# Design review: a minibinder against UPF0102 protein E4H23_08640

Target, the bacterial UPF0102 protein E4H23_08640: MDKKTIGLNGEQAAAAYLKNKGFKIIQANYRMAGAEVDIIASTGDILCFIEVKTRKTCDYGAPEAFVTRAKQLKIIRAAKVFSARKPYRQYRVRFDVVSVLRSTDAMACDHLENAFEE

Starting design, a 93-residue minibinder: MSRRLRRLRRLIRRERRLIRDYKRLLRFTIRQAKIFVIVVAAKWKKATKKERKLWLREIGEMAQAIVDLIDAIKDIKRRLRRDLRRERRERRR

Predicted structure:
């Protein structure tokens, strides 16, 4: 696992981590209506809109899960547009954060489910 | 009043709220698409081939989102019409 994450950026590591947890990656880097959603993934009947936070060990000092309310509202708006697509209209929507702690040799991912709500 | 009639009336209220909210979202999405096209037009001459390709893809995605929102509104309107008919029948009981 550590060898496979060498050379990945934080978003790629988060996607790999989520796939290993059994998530289906639907889309990365979704841009809509002035917002950007890093990863869209599903698990069961839940459609997850995921913010990826990449940090170095020496930079770690702020709450890793914190997403400003202004950014939350932009992500929520983009999620509503995406969820209008036919396959996804019946999904329950959730907003998650994946924190990626980058070191020289490895990345560690921490997944905060339901990090914020509308 | 029956429990079924109360449930139908709650569904109808929810469907009306959804239509209102999706129409607002549709208007916002159209406005954002217009702004994006204006910005792309202003930057087009100095843009790289790669930037132009990306921007055209983004415009296409916004157009598709508008189509999807219109279709979602139509779908909710069909459900509302059906549930209104059910509510009328339940009242006559």
């Amino acid at each position: 696992m550590d060898k496979k994450t060498i050379g990945l950026n934080g978003e790629q590591a988060a996607a790999a981590y989520l796939k290993n947890k059994g998530f289906k990656i639907i889309q990365a880097n979704y841009r809509m209506a002035g917002a950007e959603v890093d990863i869209i993934a599903s698990t069961g009947d839940i459609l997850c809109f995921i913010e990826v936070k990449t940090r170095k060990t020496c930079d770690y000092g702020a709450p890793e899960a914190f997403v400003t309310r202004a950014k939350q509202l932009k992500i929520i708006r983009a999620a509503k547009v995406f969820s209008a697509r036919k396959p996804y209209r019946q999904y329950r929507v959730r907003f998650d954060v994946v924190s990626v702690l980058r070191s020289t040799d490895a990345m560690a991912c921490d997944h905060l489910e339901n990090a914020f709500e509308e | 009043m029956s429990r079924r009639l109360r449930r139908l009336r709650r569904l109808i209220r929810r469907e009306r709220r959804l239509i209102r909210d999706y129409k607002r979202l549709l208007r916002f999405t159209i406005r954002q698409a217009k702004i994006f096209v204006i910005v792309v037009a202003a930057k087009w001459k100095k843009a790289t081939k790669k930037e132009r390709k990306l921007w055209l893809r983004e415009i296409g995605e916004m157009a598709q989102a508008i189509v999807d929102l219109i279709d979602a509104i139509k779908d909710i309107k069909r459900r509302l019409r059906r549930d209104l008919r059910r509510e009328r029948r339940e009242r006559r009981r």

The site on the target joined a strand and loop (Arg31, Met32, Ala33, Gly34) to a helix (Arg77, Lys80, Val81, Ala84) and the loop after it (Arg85, Arg89), mixing nonpolar surface with positive charge. All structures and binding outcomes here were predicted, not measured.

In the starting binder's first helix, Leu25 lay against target Arg77, Lys80 and Val81, Phe28 against Ala33 and Arg77, and Gln32 against Ala33. In its second, Met62 and Ala65 met target Met32, Asp68 and Leu69 met target Ala84, and Glu58 and Asp71 formed salt bridges to target Arg31 and Arg89, respectively. This design was the first running best.

## The flanking arginines and the surface between them

The mutant Q32E, D71I, D75T was less likely to bind, by the model. It put a charge beside target Ala33 and removed two acids near Arg89, including its salt-bridge partner. It could not be placed reliably on the target, so, as for every unplaced mutant, explanations are inferences from the earlier contacts.

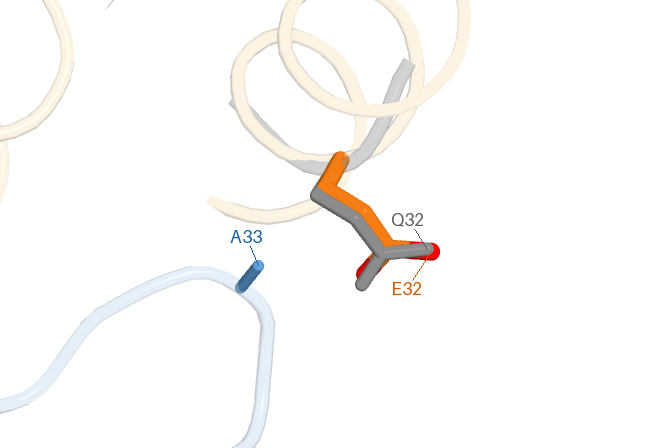
Q32E overlaid on the earlier pose near target Ala33, with the old side chain gray, the new one orange and target residues blue. Only one of the repeated predictions is pictured each time, with dashes for its possible hydrogen bonds; the text goes by what most predictions agree on, which may be fewer bonds.

L25V, E58S, L69E and D71Y together were computed to be unfavorable. No dependable pose emerged. Both salt-bridging acids were gone, the side chain against the target helix was shorter, and a carboxylate replaced the leucine on target Ala84.

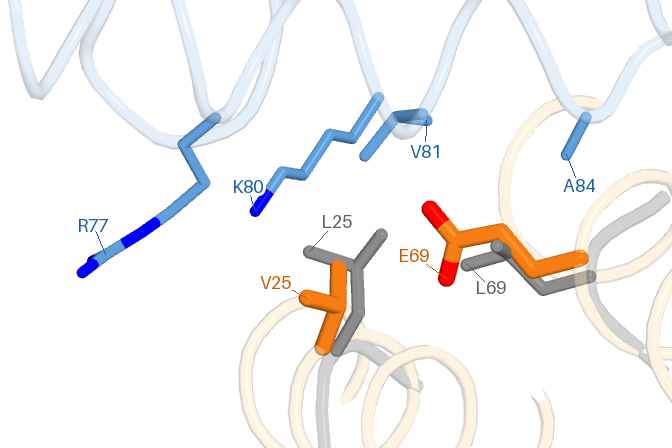
L25V and L69E overlaid on the earlier pose, with target Arg77, Lys80, Val81 and Ala84.

V37A, E58D, D71E and R79Q were predicted to destabilize the complex. Binder Val37 and Arg79 had made no lasting contact, while the two acids kept their charge but changed length. Their reach to the target arginines may have mattered, but the mutant was unplaced.

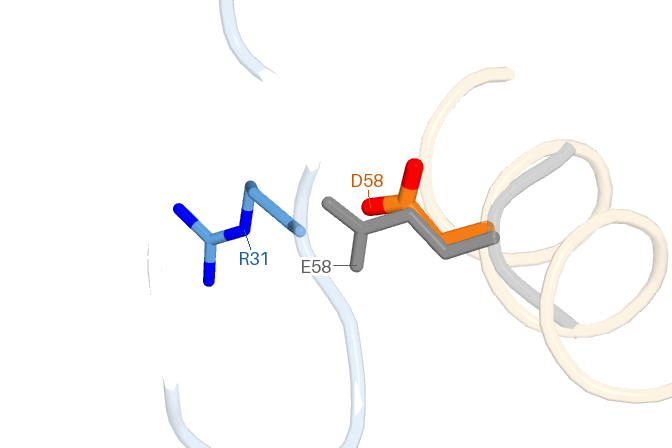
E58D overlaid on the earlier pose, with target Arg31.

With T29I, E58R, D68R and L69F, modelled binding became less likely. The pose was uncertain. Arginines replaced acids facing target Arg31 and Arg85, plausibly causing repulsion, and binder Asp68 had also made a backbone hydrogen bond with target Arg89.

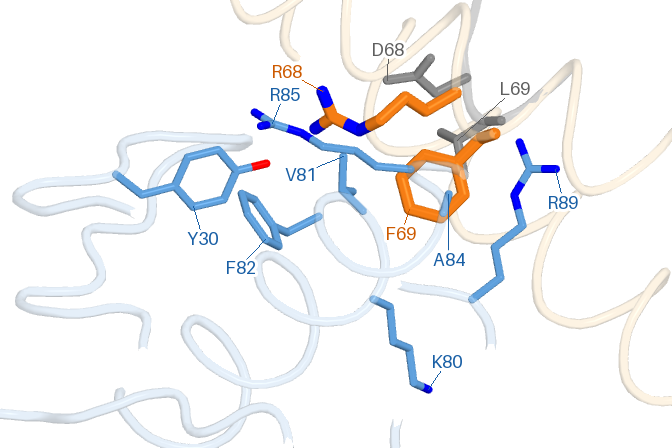
D68R and L69F overlaid on the earlier pose, near target Val81, Ala84, Arg85 and Arg89.

The pair A65F and D71E was computed to be unfavorable. Binder Ala65 had sat directly against target Met32, where a phenyl ring may not have fitted. With no reliable pose, crowding could not be separated from the effect of the longer acid.

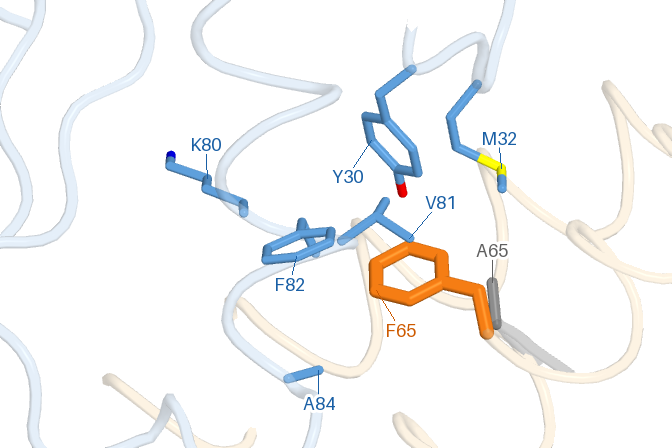
A65F overlaid on the earlier pose, near target Tyr30, Met32 and Val81.

L25K, E61G, M62A and L69K gave a mutant less likely to bind, by the model. It went unplaced. Lysines replaced two leucines on an already basic target helix, alanine shortened the side chain on target Met32, and glycine may have loosened the binder's second helix.

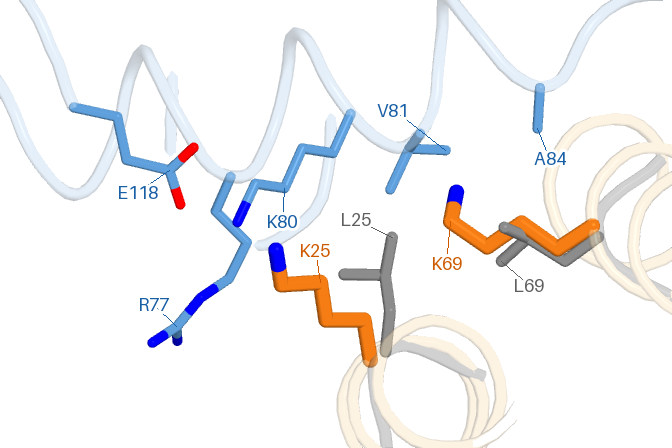
L25K and L69K overlaid on the earlier pose, near target Arg77, Lys80, Val81 and Ala84.

E58L with D68N was predicted to destabilize the complex. Each substitution removed a negative charge beside a target arginine, and no clear pose remained. Leaving target Arg31 without its salt bridge was one plausible cost.

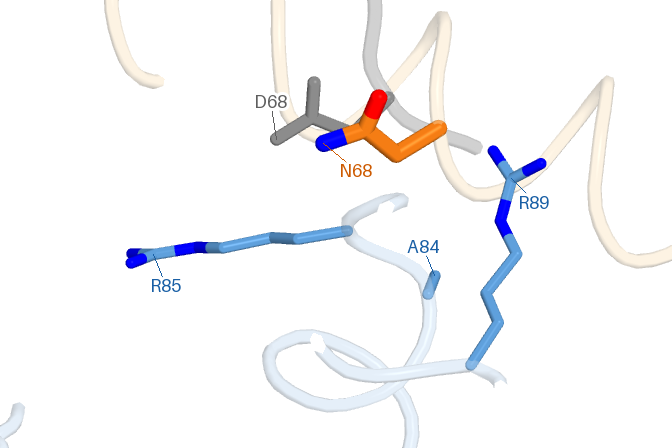
D68N with target Ala84, Arg85 and Arg89.

L25F, Q32D and L69F were unfavorable in the computation. The rings may have been too bulky for the leucines' places on the target helix, and aspartate brought charge to nonpolar target Ala33. The new contacts could not be established.

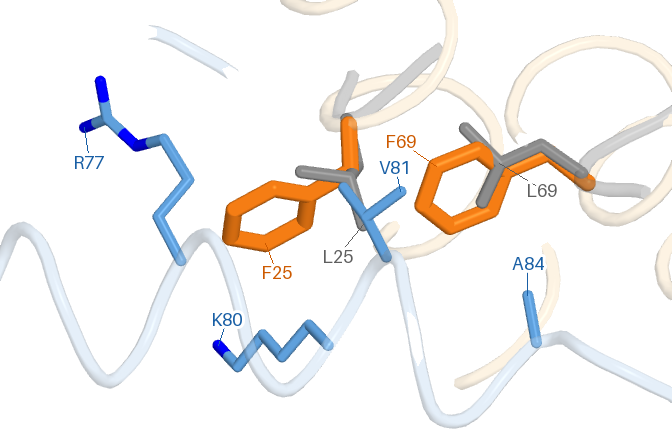
L25F and L69F overlaid on the earlier pose, with target Arg77, Lys80, Val81 and Ala84.

## Along the binder's second helix

A65Y with D71N lowered the modelled likelihood of binding. This unplaced mutant again put a ring where a methyl group had met target Met32, and it neutralized the partner of target Arg89.

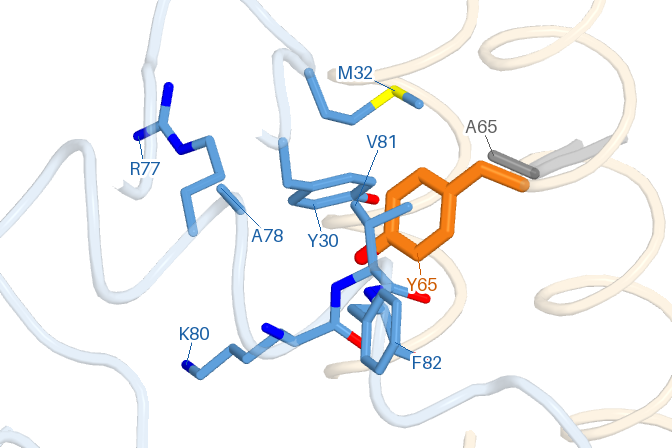
A65Y overlaid on the earlier pose, near target Tyr30, Met32 and Val81.

E58M, E61K, D71R and A72L were predicted to be destabilizing. Three acids disappeared and two positive charges arrived near target Arg31 and Arg89. Repulsion could explain why no settled pose was found.

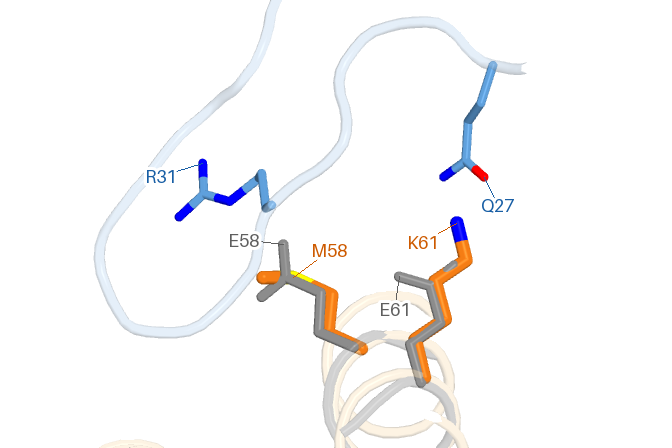
E58M and E61K overlaid on the earlier pose, with target Gln27 and Arg31.

The mutant V37A, M62A, D68I, A72G was computed to be unfavorable. Its placement was doubtful. It probably gave up packing on target Met32, and it put a flexible glycine into the helix near target Ala84, so the isoleucine's own effect was unknown.

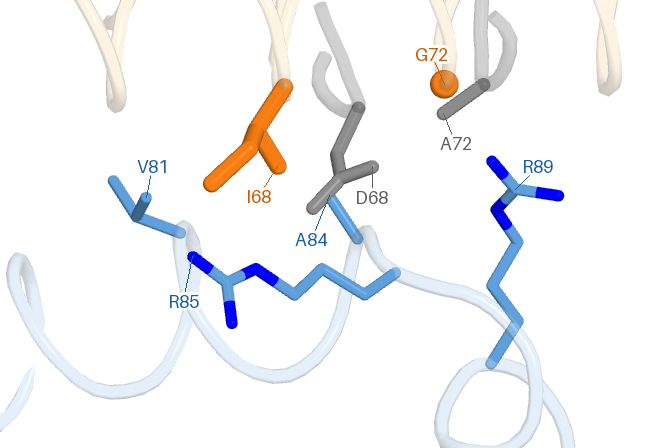
D68I and A72G with target Val81, Ala84, Arg85 and Arg89.

D71A plus A72L was less likely to bind, by the model. Binder Ala72 had only grazed target Ala84 and Arg89. Enlarging it while removing the neighboring salt bridge produced no trustworthy pose, and either change could have been responsible.

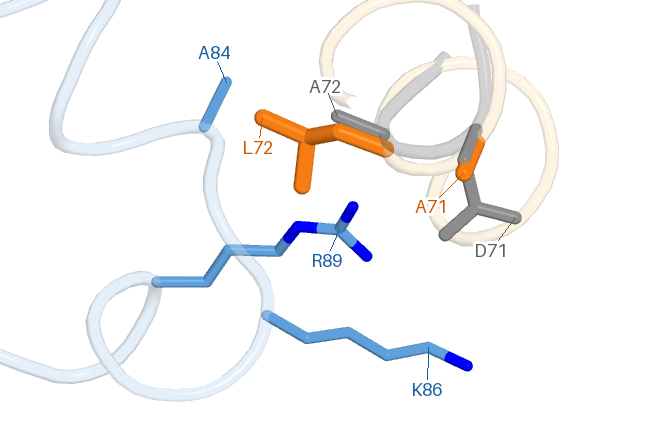
A72L and D71A overlaid on the earlier pose, with target Ala84, Lys86 and Arg89.

M62Q, A65Y and D68F were predicted to destabilize the complex. A polar amide replaced the methionine on target Met32, and two rings on successive turns may have held the helix off the target. This mutant was also unplaced.

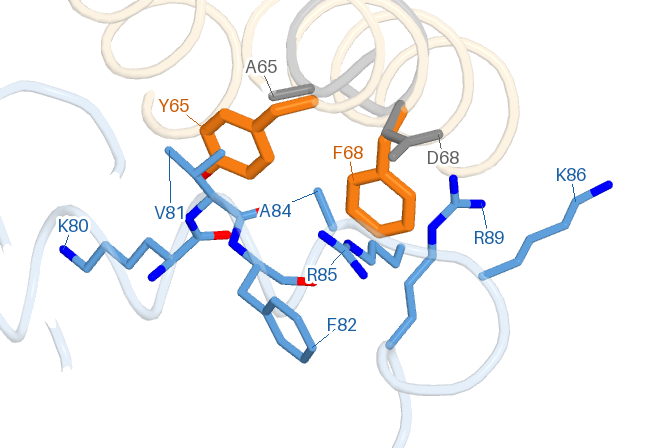
A65Y and D68F overlaid on the earlier pose, near target Val81, Ala84, Arg85 and Arg89.

E58K, M62D, D68M and D71N were computed to be unfavorable. They reversed the charge facing target Arg31, set an acid against Met32 and removed two near Arg89. No firm pose resulted, and the starting design remained the running best.

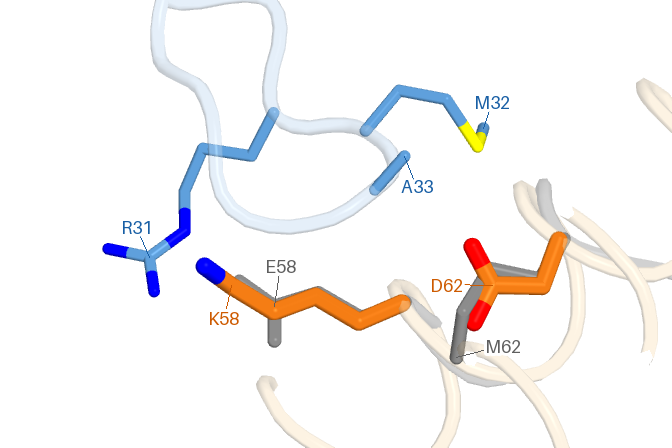
E58K and M62D overlaid on the earlier pose, with target Arg31, Met32 and Ala33.

## The target's Ala33 and Gly34 loop

Q32Y with R57F was far more likely to bind, by the model. Where glutamine had reached only target Ala33, tyrosine covered Ala33 and Gly34 and hydrogen-bonded to the Gly34 backbone. Such small residues leave backbone accessible to a flat ring. Binder Tyr22 also gained contact with target Ala84, while binder Asp68 lost its hydrogen bond.

Binder position 57 made no steady contact before or after, so Tyr32 was the likelier cause, though it was not tested alone. Both substitutions entered the running best.

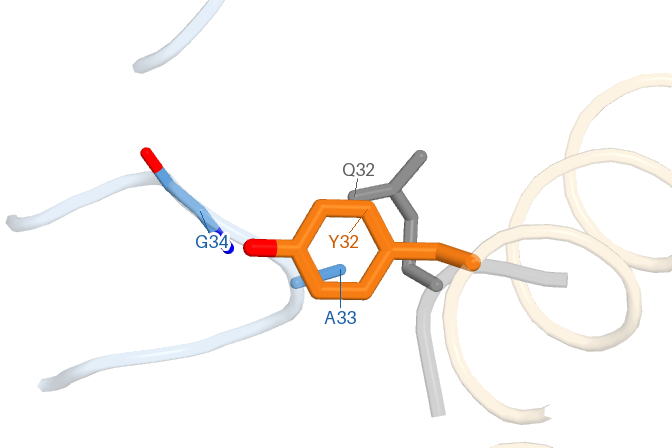
Q32Y with target Ala33 and Gly34.

Y32L with E61D was predicted to destabilize the complex greatly. Leucine lacked the ring and hydroxyl that had engaged the target loop, whereas binder Glu61 had only brushed target Met32. Losing tyrosine therefore seemed the larger problem for this unplaced mutant, which was dropped.

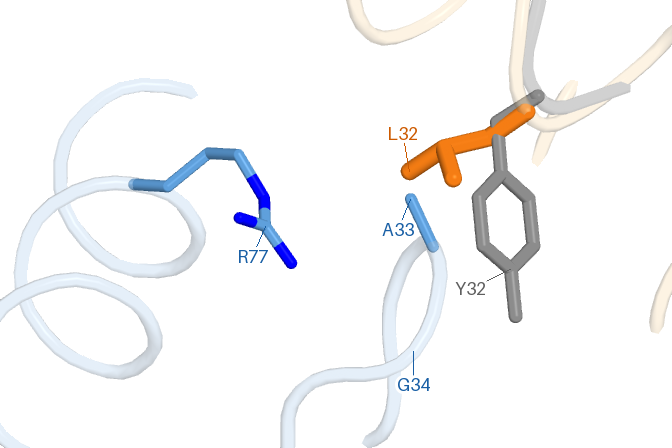
Y32L overlaid on the earlier pose, with target Ala33, Gly34 and Arg77.

## From target Arg31 to Arg89

L54D, E58N, A65G and D68V were computed to be favorable. Binder Leu54 had made no stable contact, but Asp54 took over the salt bridge to target Arg31, which Asn58 only skimmed. That replacement may explain why losing Glu58 was tolerated here. Binder Val68 lay against target Ala84 and Arg85, where the running best's aspartate had met only Arg85, and Gly65 kept little of alanine's contact with target Met32.

Elsewhere, binder Met62 gained target Ala33, binder Leu69 moved from target Ala84 to Val81, and Tyr32 lost its hydrogen bond. All four substitutions were carried forward, their separate contributions unresolved.

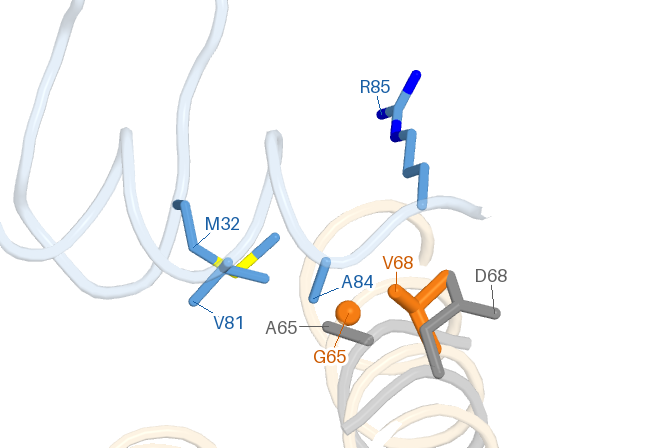
D68V and A65G with target Met32, Val81, Ala84 and Arg85.

The mutant Y32F, M62R, D71F was much less likely to bind, by the model. It brought a positive charge to target Ala33 and removed the salt bridge to Arg89. The tyrosine's hydrogen bond was already absent, so the missing hydroxyl was not an obvious explanation. No reliable pose emerged, and the running best stood.

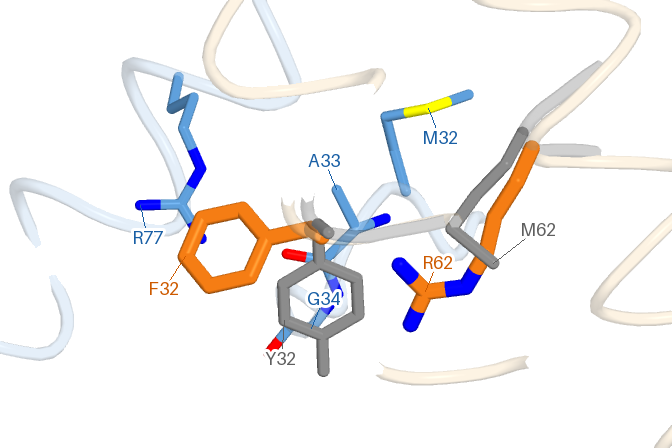
Y32F and M62R overlaid on the earlier pose, with target Met32, Ala33, Gly34 and Arg77.

T29V, V67Q and A72M were predicted to stabilize the complex. Binder Thr29 had scarcely reached target Met32, whereas the similarly sized, nonpolar valine settled on Ala33. The long, flexible Met72 lay against target Ala84 and Arg89, apparently filling space that alanine had left. Binder position 67 made no steady contact in either form. Binder Tyr22 lost its contact with target Ala84, and Asp71 its salt bridge. All three substitutions were kept.

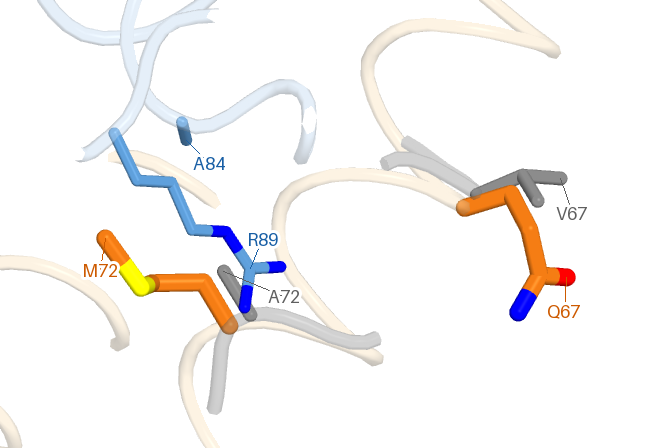
A72M and V67Q with target Ala84 and Arg89.

## The whole interface

That mutant was the best overall, with a confidently modelled interface and a far higher predicted likelihood of binding than the start. It carried T29V, Q32Y, L54D, R57F, E58N, A65G, V67Q, D68V and A72M.

Final design: MSRRLRRLRRLIRRERRLIRDYKRLLRFVIRYAKIFVIVVAAKWKKATKKERKDWLFNIGEMAQGIQVLIDMIKDIKRRLRRDLRRERRERRR

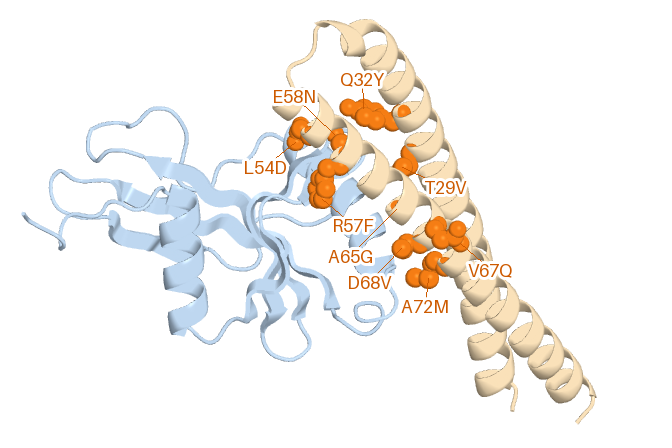
The final complex, with the target pale blue, the binder pale orange and side chains that differ from the start as orange spheres.

The predictions favored a largely nonpolar binder face with an acid at each end. On the target's Ala33 and Gly34 loop, they favored tyrosine at binder position 32, with nonpolar Val29 and Met62 also on Ala33. Along the target helix and the loop after it, they favored hydrophobic side chains: binder Leu25, Phe28, Val68, Leu69 and Met72. Binder Asp54 paired with target Arg31 and binder Asp75 with target Arg89. Both arginines had changed partners, suggesting that an acid within reach mattered more than its exact position.

The predictions disfavored mutants that removed those arginines' partners without replacement, added positive charge to the binding face, put rings at binder position 65, placed charges at 25, 62 or 69, or replaced Tyr32. Every mutant combined substitutions, so these patterns were inferred from combinations, and none was isolated.